# Nanobody variants against a Bradyrhizobium DUF465 protein

The target was a DUF465 domain-containing protein from Bradyrhizobium, and the sequence used may represent a single domain of it.

Target sequence: MGTNEIVECIRPLLARFSEDEEVVRRLAATDGTFDALCHQYCRVTDLLKVYEAEADQEAEVEWLKKRRAGLEEQLLTRIEGYQPQ

The binder was a nanobody (VHH) of 121 residues.

Starting sequence: QVQLVESGGGSVQAGGSLRLSCAASGVTSSIEGMGWFRQAPGKQREFVAAIEITNGVTYYADSVKGRFTITRDNAKNTMYLQMDSLKPEDTAVYYCNALLRTPSGAPAMYWGQGTQVTVSS

Backbone model:
Amino acid sequence: MGTNEIVECIRPLLARFSEDEEVVRRLAATDGTFDALCHQYCRVTDLLKVYEAEADQEAEVEWLKKRRAGLEEQLLTRIEGYQPQ
Amino acid sequence: QVQLVESGGGSVQAGGSLRLSCAASGVTSSIEGMGWFRQAPGKQREFVAAIEITNGVTYYADSVKGRFTITRDNAKNTMYLQMDSLKPEDTAVYYCNALLRTPSGAPAMYWGQGTQVTVSS
Repeated sequence: MGTNEIVECIRPLLARFSEDEEVVRRLAATDGTFDALCHQYCRVTDLLKVYEAEADQEAEVEWLKKRRAGLEEQLLTRIEGYQPQ
Repeated sequence: QVQLVESGGGSVQAGGSLRLSCAASGVTSSIEGMGWFRQAPGKQREFVAAIEITNGVTYYADSVKGRFTITRDNAKNTMYLQMDSLKPEDTAVYYCNALLRTPSGAPAMYWGQGTQVTVSS
């Protein structure tokens, strides 16, 4: 997954679109943990789309939503704490 | 191919403890998270606990928080669930689950076969 695909995927989280996108690009390139969290967030988001469209997946959907919420918190904490170097 | 194998289930009296294990095999380094679900007779499967592999962040259902502890062995793709202060309400089949990337890059959930936990009063 390329950097542009990561930005597109996590854009709904971003409060200030253009400024936050540049931070995301820099963090994805320089912080391997941030990059891994972005990929996980995007994969969980894709899986939720599939599972929410199907019946009898309530436990899976609730777990994926909890995981996505945890990933969101971690991503936003790193974006908001970013210091240009 | 991915296989998840649970172990450590059994029968205990209320207040007792059990430790479940889940070993993953046939996996590359792409496991992103692992977790435990449970299903009691006549009920829907429910979430119990999970751990993110990248950073070790843990999640718990409210009903088990403070009593259950999820951990993993970094070297072996093995996850553990320490279950303390067990109650009859914890009686269920416990399933290991893993969230990982398929070879095509698509996300997938994989499930183990389940292990029975029985807590008698």

The site on the target was a helical surface drawn from the stretches Thr33 to Tyr51 and Glu58 to Gln74, with a mixture of aliphatic, aromatic, polar and charged side chains. All structures and binding effects described here were computed predictions, not measurements.

Each variant was made from the best design so far, called the parent, and compared with it. Residues were numbered sequentially along each chain, without an antibody numbering scheme.

## 1. Y59R

When Y59R was introduced into the starting design, predicted binding declined. The mutation replaced an aromatic ring in CDR2 with a flexible, positively charged side chain. Neither version could be placed reliably on the target, so no particular contact explained the decline, and Tyr59 was kept.

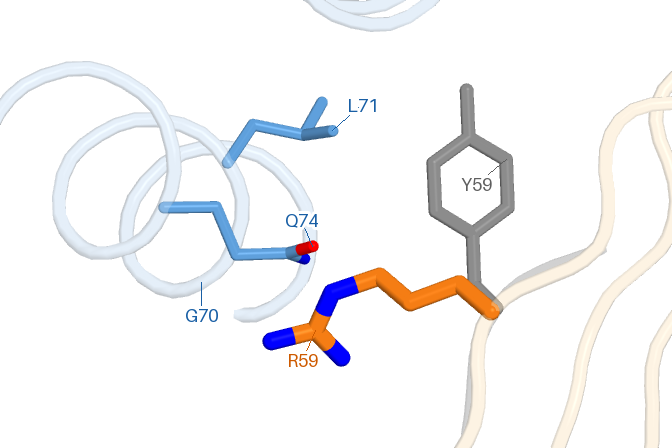
Y59R near target Gly70, Leu71 and Gln74, with the parent laid onto the variant's pose, the old side chain in gray, the new one in orange and target residues in blue. In every panel, a dashed line is a polar contact in that particular model; the text counts only contacts that most of the models share.

## 2. E52S

E52S counted as a loser for predicted binding. Serine shortened this CDR2 side chain and removed its negative charge. The binding pose was uncertain both before and after, leaving it unclear which change mattered. Glu52 stayed.

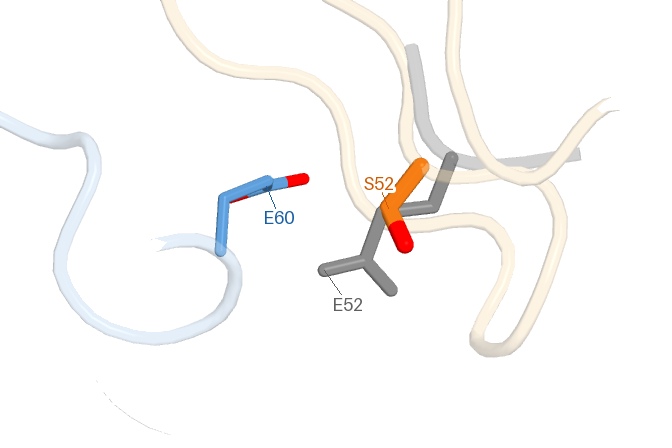
E52S and target Glu60, with the parent superimposed on the variant's pose.

## 3. L99S

L99S: essentially no change in predicted binding. A hydrophobic CDR3 residue became small and polar, but neither design had a dependable pose. The tie therefore said little about what leucine might contribute to a well-formed interface, and the mutation was dropped.

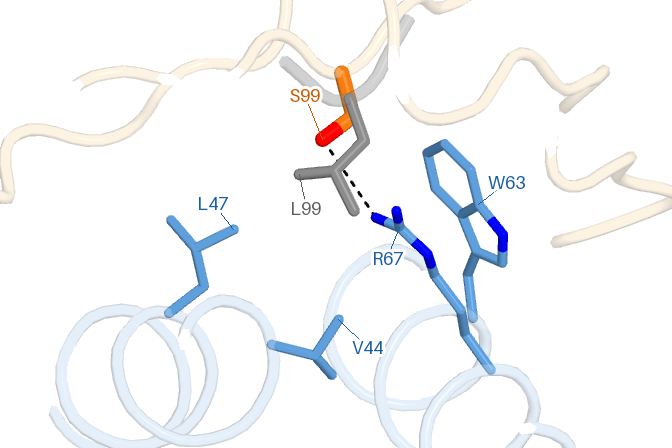
L99S with target Val44, Leu47, Trp63 and Arg67.

## 4. V57I

Assessed for binding to the target, V57I was predicted to hold about as strongly as the parent. Isoleucine added one carbon to a branched, nonpolar CDR2 side chain. The nanobody's placement remained unresolved, and Val57 was retained.

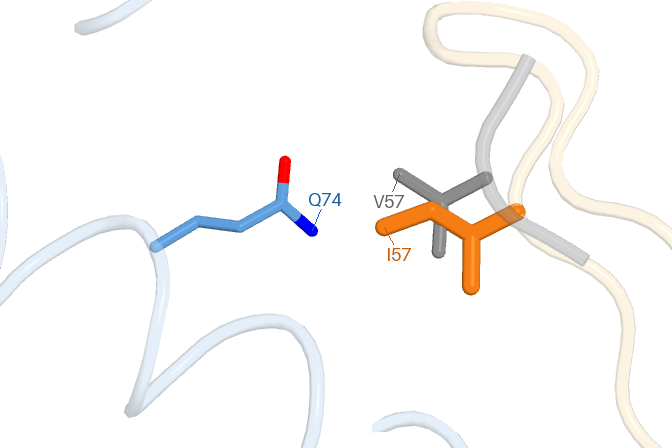
V57I beside target Gln74.

## 5. R101W

After R101W, computed affinity was roughly level with the parent's. Exchanging a positive charge in CDR3 for a large aromatic ring left the pose just as uncertain, with no trustworthy contacts to compare. The starting design remained the parent.

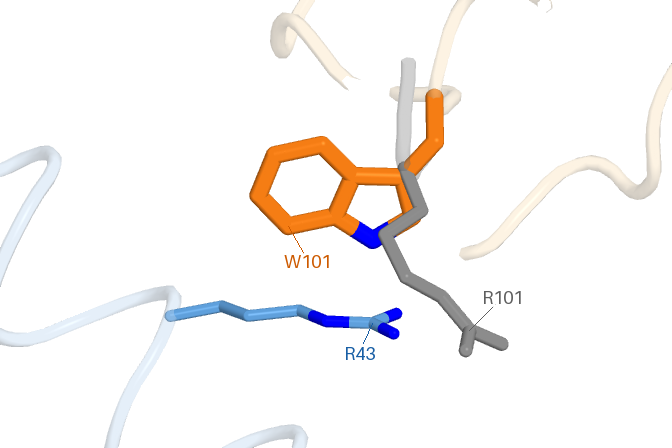
R101W beside target Arg43.

## 6. T54L

With T54L, the nanobody was expected to bind far more tightly. Whereas the parent had no reliable placement, the variant settled into a defined pose, with Leu54 in CDR2 resting against target Ala36 and Leu37.

Leucine is longer than threonine and lacks its hydroxyl, so it plausibly covered this nonpolar patch without burying a polar group. That may have anchored the loop. T54L was carried forward.

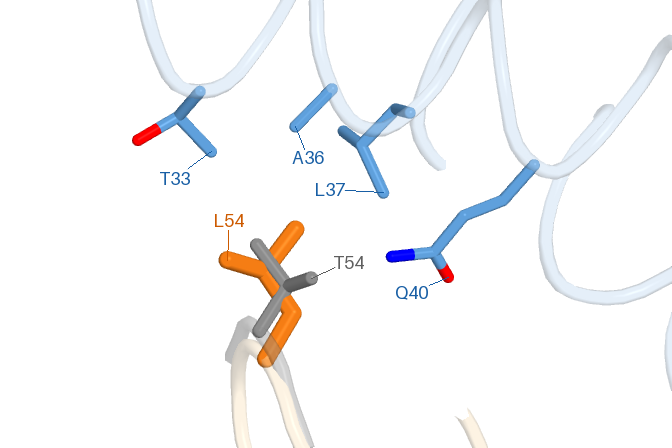
T54L with target Thr33, Ala36, Leu37 and Gln40.

## 7. P107L

When P107L was added to the T54L parent, predicted binding improved. Pro107 in CDR3 had lain against target Arg43 and Leu47. Leucine kept those contacts and also reached Val44, probably covering the hydrophobic face of the helix more fully.

Elsewhere, binder Glu32 gained a salt bridge to target Arg67, while losing a backbone hydrogen bond to that residue and its packing against Arg43. Binder Tyr59 came into contact with target Trp63, and binder Asn97 left it. The benefit may thus have extended beyond the mutated position. T54L/P107L became the parent.

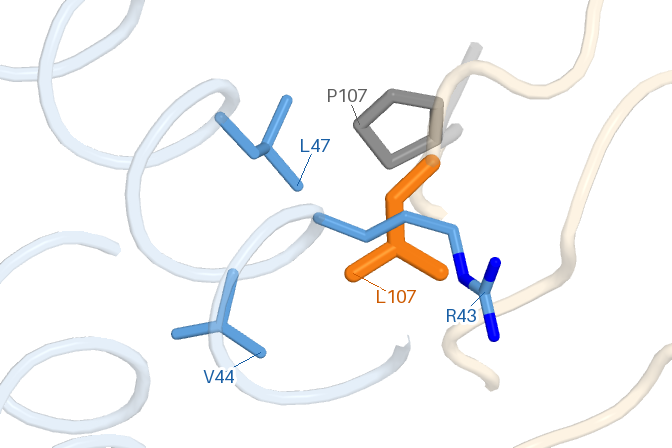
P107L with target Arg43, Val44 and Leu47.

## 8. N55S

N55S could be called neutral for predicted binding. Asn55 in CDR2 had formed a hydrogen bond to target Gln74, which the shorter serine only grazed. The bond appeared to be worth little, perhaps because water could satisfy the same polar groups. Asn55 was kept.

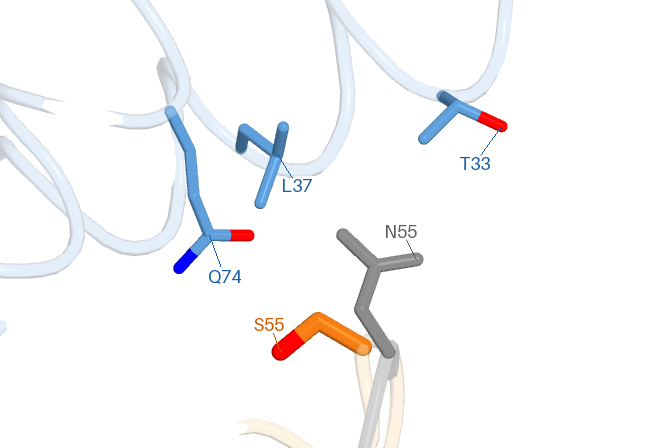
N55S with target Thr33, Leu37 and Gln74.

## 9. A106P

A106P: about the same modelled binding as the parent. Neither alanine nor proline made lasting contact with the target from this CDR3 position. Binder Leu99 lost its packing against target Arg67 at no evident cost. The loop seemed to tolerate the more rigid residue, but the mutation was not adopted.

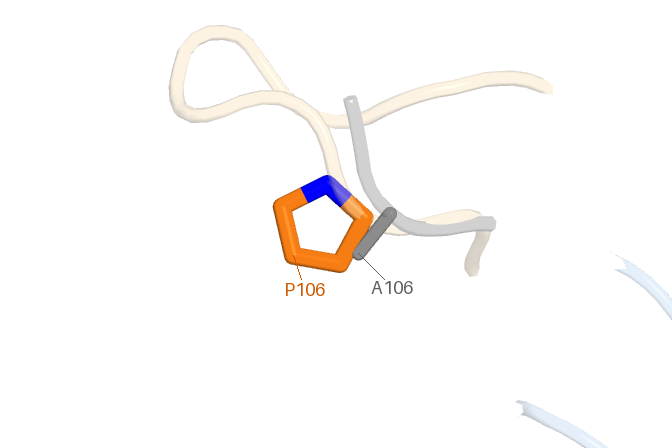
A106P, with no target residue near enough to be drawn.

## 10. L107Y

For binding to the target, the L107Y variant was computed to be about as strong as the parent. Tyrosine covered the same target residues as leucine, namely Arg43, Val44 and Leu47, suggesting that either a sizeable aliphatic group or a ring could serve here.

Binder Glu32 traded its salt bridge with target Arg67 for a backbone hydrogen bond, and binder Leu99 drew away from target Leu64. With no net advantage to tyrosine, Leu107 stayed.

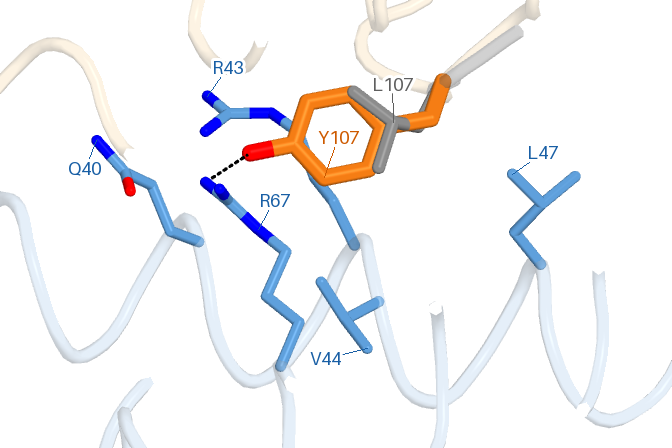
L107Y with target Gln40, Arg43, Val44, Leu47 and Arg67.

## 11. G33A

After G33A, the nanobody showed a gain in predicted affinity over the parent. Gly33 in CDR1 had made no consistent contact, whereas the alanine methyl group sat against target Trp63. It probably filled a small gap beside the indole ring, and may also have restrained the backbone.

Binder Glu52 gained packing against target Arg67 and gave up a hydrogen bond to Gln74. G33A/T54L/P107L became the parent.

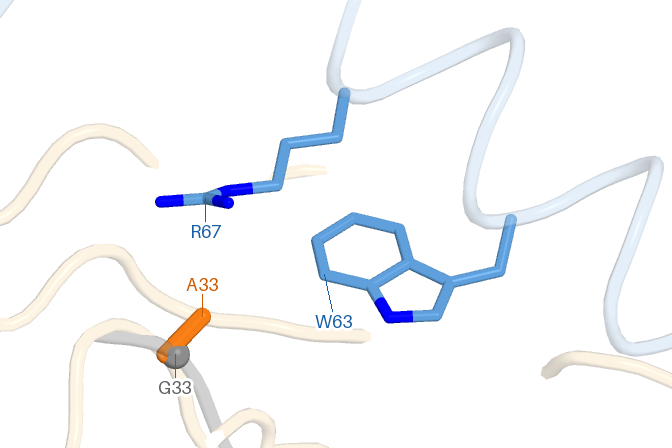
G33A with target Trp63 and Arg67.

## 12. A108W

With A108W, the nanobody was expected to bind about as tightly as before. Ala108 in CDR3 had only brushed target Leu47, and the much larger tryptophan found no stable partner on the target. Binder Arg45 also lost its packing against target Ala59. The extra hydrophobic surface apparently went unused, and Ala108 was retained.

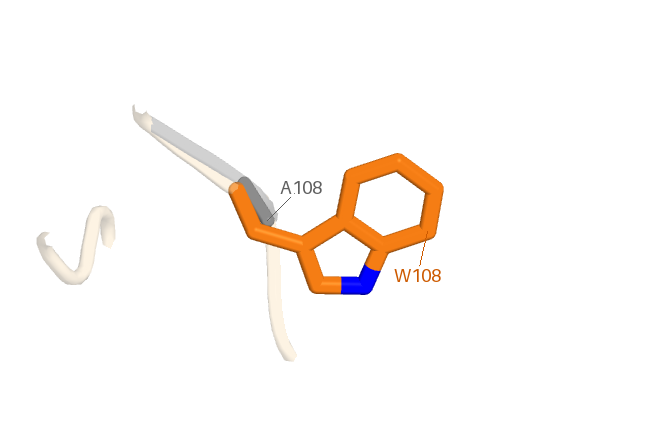
A108W, with no target residue within drawing range.

## 13. A33M

When A33M was introduced into the parent, predicted binding fell steeply. Ala33 had fitted against target Trp63, but with methionine the nanobody could no longer be positioned reliably.

Together with the glycine result, this suggested a space large enough for a methyl group and too small for a long side chain, although the uncertain pose could not confirm a clash. Ala33 stayed.

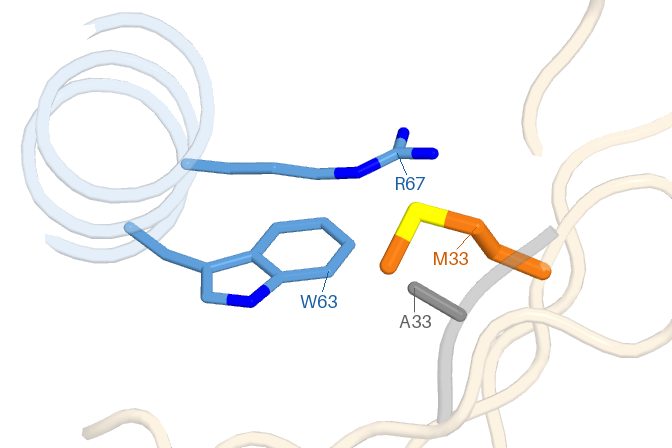
A33M with target Trp63 and Arg67.

## 14. E32W

E32W was a heavy loser for predicted binding. Glu32 in CDR1 had packed against target Gln40 and formed salt bridges with Arg43 and Arg67. Tryptophan lay against Gln40 and Arg43, but had no charge with which to pair with the arginines.

Packing was also lost between binder Phe37 and target Glu60, binder Leu99 and target Arg67, and binder Arg101 and target Arg43. A regained hydrogen bond from binder Glu52 to target Gln74 did not compensate. Lost charge pairing and looser packing probably both contributed, and Glu32 was kept.

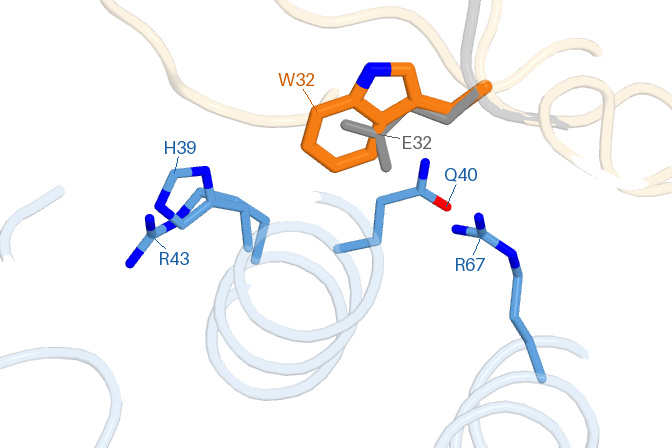
E32W with target His39, Gln40, Arg43 and Arg67.

## 15. E52Y

E52Y: a far worse binder by prediction. Glu52 had both packed against target Arg67 and formed a salt bridge with it. In the variant the pose shifted, and tyrosine instead met target Tyr51, Trp63 and Leu64, with a hydrogen bond to Glu60.

Binder Leu54 picked up target Gln40, but binder Glu32 lost its Gln40 contact and Arg67 salt bridge, and binder Ala33 left target Trp63. Tyrosine's new contacts thus came at the expense of the existing arrangement. Since serine had also been unfavorable in the starting design, the negative charge likely mattered here. Glu52 was retained.

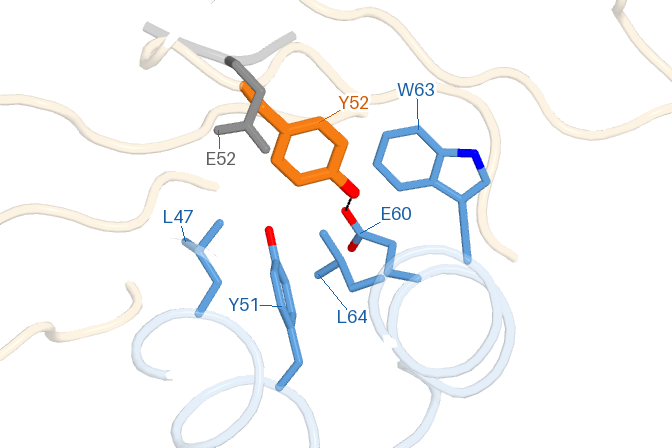
E52Y with target Leu47, Tyr51, Glu60, Trp63 and Leu64, with the parent overlaid on the variant's pose.

## 16. A108V

Evaluated against the target, A108V was predicted to bind about as strongly as the parent. Alanine's glancing contact with target Leu47 gave way to no persistent contact at all. As with tryptophan, the result suggested that this side chain lay outside the working interface. The parent was unchanged.

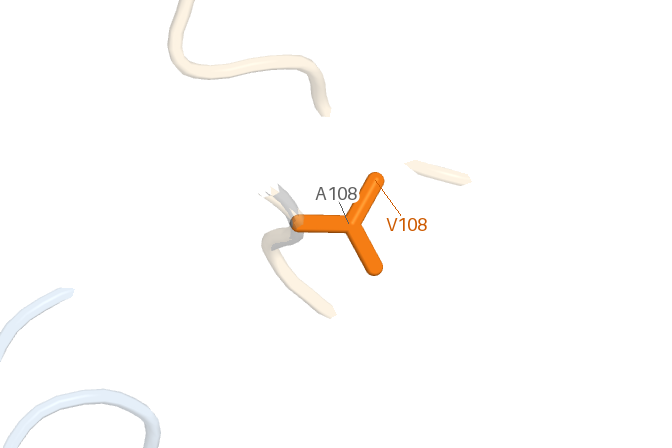
A108V, with no target residue close enough to show.

## 17. R101D

After R101D, computed affinity was lower than the parent's. Arg101 in CDR3 had packed against target Arg43 despite their like charges. Aspartate replaced that arrangement with a salt bridge, and binder Glu52 gained a hydrogen bond to target Gln74.

These apparently favorable contacts did not explain the decline. Packing by a large side chain may have mattered more than charge, which would fit the neutral R101W result, though that came from a design without a settled pose. Arg101 stayed.

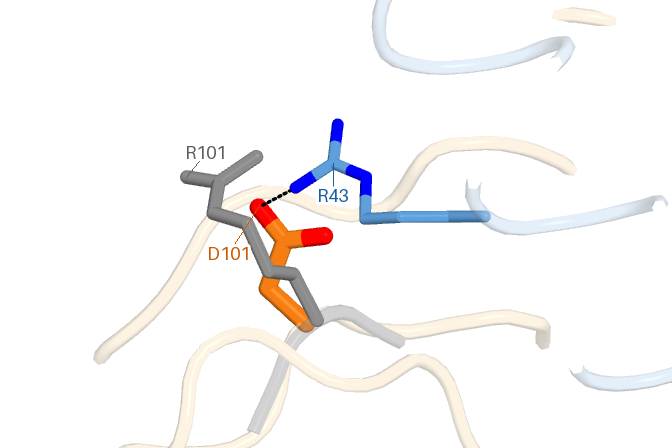
R101D beside target Arg43.

## 18. A50F

With A50F, the nanobody was expected to bind far less tightly. Ala50 in CDR2 had touched target Trp63, and phenylalanine extended that contact to Lys66 and Arg67. Binder Ala33 also reached target Arg67, binder Leu54 reached target Ala36, and binder Tyr59 formed a hydrogen bond to the backbone of target Gly70.

On the binder's framework, however, Phe37 separated from target Ala59 and Glu60, and Arg45 lost its salt bridge to Glu60. The bulky ring may have wedged that side of the interface open. The mutation was rejected.

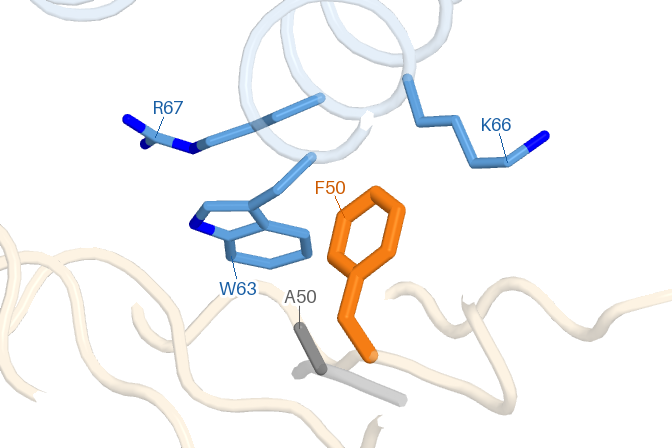
A50F with target Trp63, Lys66 and Arg67.

## The best design

The best design was G33A/T54L/P107L. It was predicted to bind far better than the starting design, and its interface was modelled with confidence.

Final sequence: QVQLVESGGGSVQAGGSLRLSCAASGVTSSIEAMGWFRQAPGKQREFVAAIEILNGVTYYADSVKGRFTITRDNAKNTMYLQMDSLKPEDTAVYYCNALLRTPSGALAMYWGQGTQVTVSS

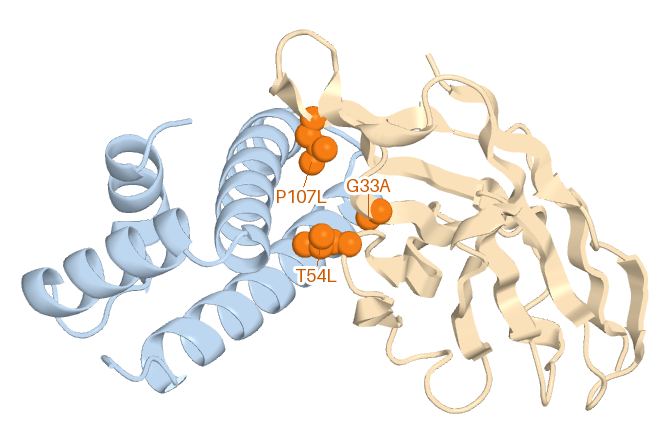
The whole final complex, with the target in pale blue, the binder in pale orange and the side chains of G33A/T54L/P107L as orange spheres.

## What this target wanted from a binder

The predictions favored sizeable hydrophobic side chains along the first helical stretch of the site. Binder Leu54 sat on target Leu37 and had brought the largest predicted gain. Binder Leu107 covered target Arg43, Val44 and Leu47, where tyrosine did about as well.

Around target Trp63, they favored a close fit of small and large residues. The binder surrounded the ring with Ala33, Phe37, Phe47, Ala50, Tyr59 and Leu99. Alanine was preferred to glycine and methionine at position 33, and to phenylalanine at position 50. Nearby, binder Phe37, Arg45, Met109 and Trp111 engaged target Glu60, though none of these was tested by mutation.

They also favored acidic residues at binder positions 32 and 52, with Glu32 pairing with target Arg43 and Arg67, and Glu52 with Arg67. That preference did not extend to position 101, where arginine did better than aspartate. The mutations tried at binder positions 55, 106 and 108 made little difference.

The changes to avoid, by these predictions, were added bulk beyond alanine at binder positions 33 and 50, loss of the glutamates at 32 and 52, arginine at 59 and aspartate at 101. New contacts from a larger side chain did not improve predicted binding when the surrounding packing and salt bridges gave way.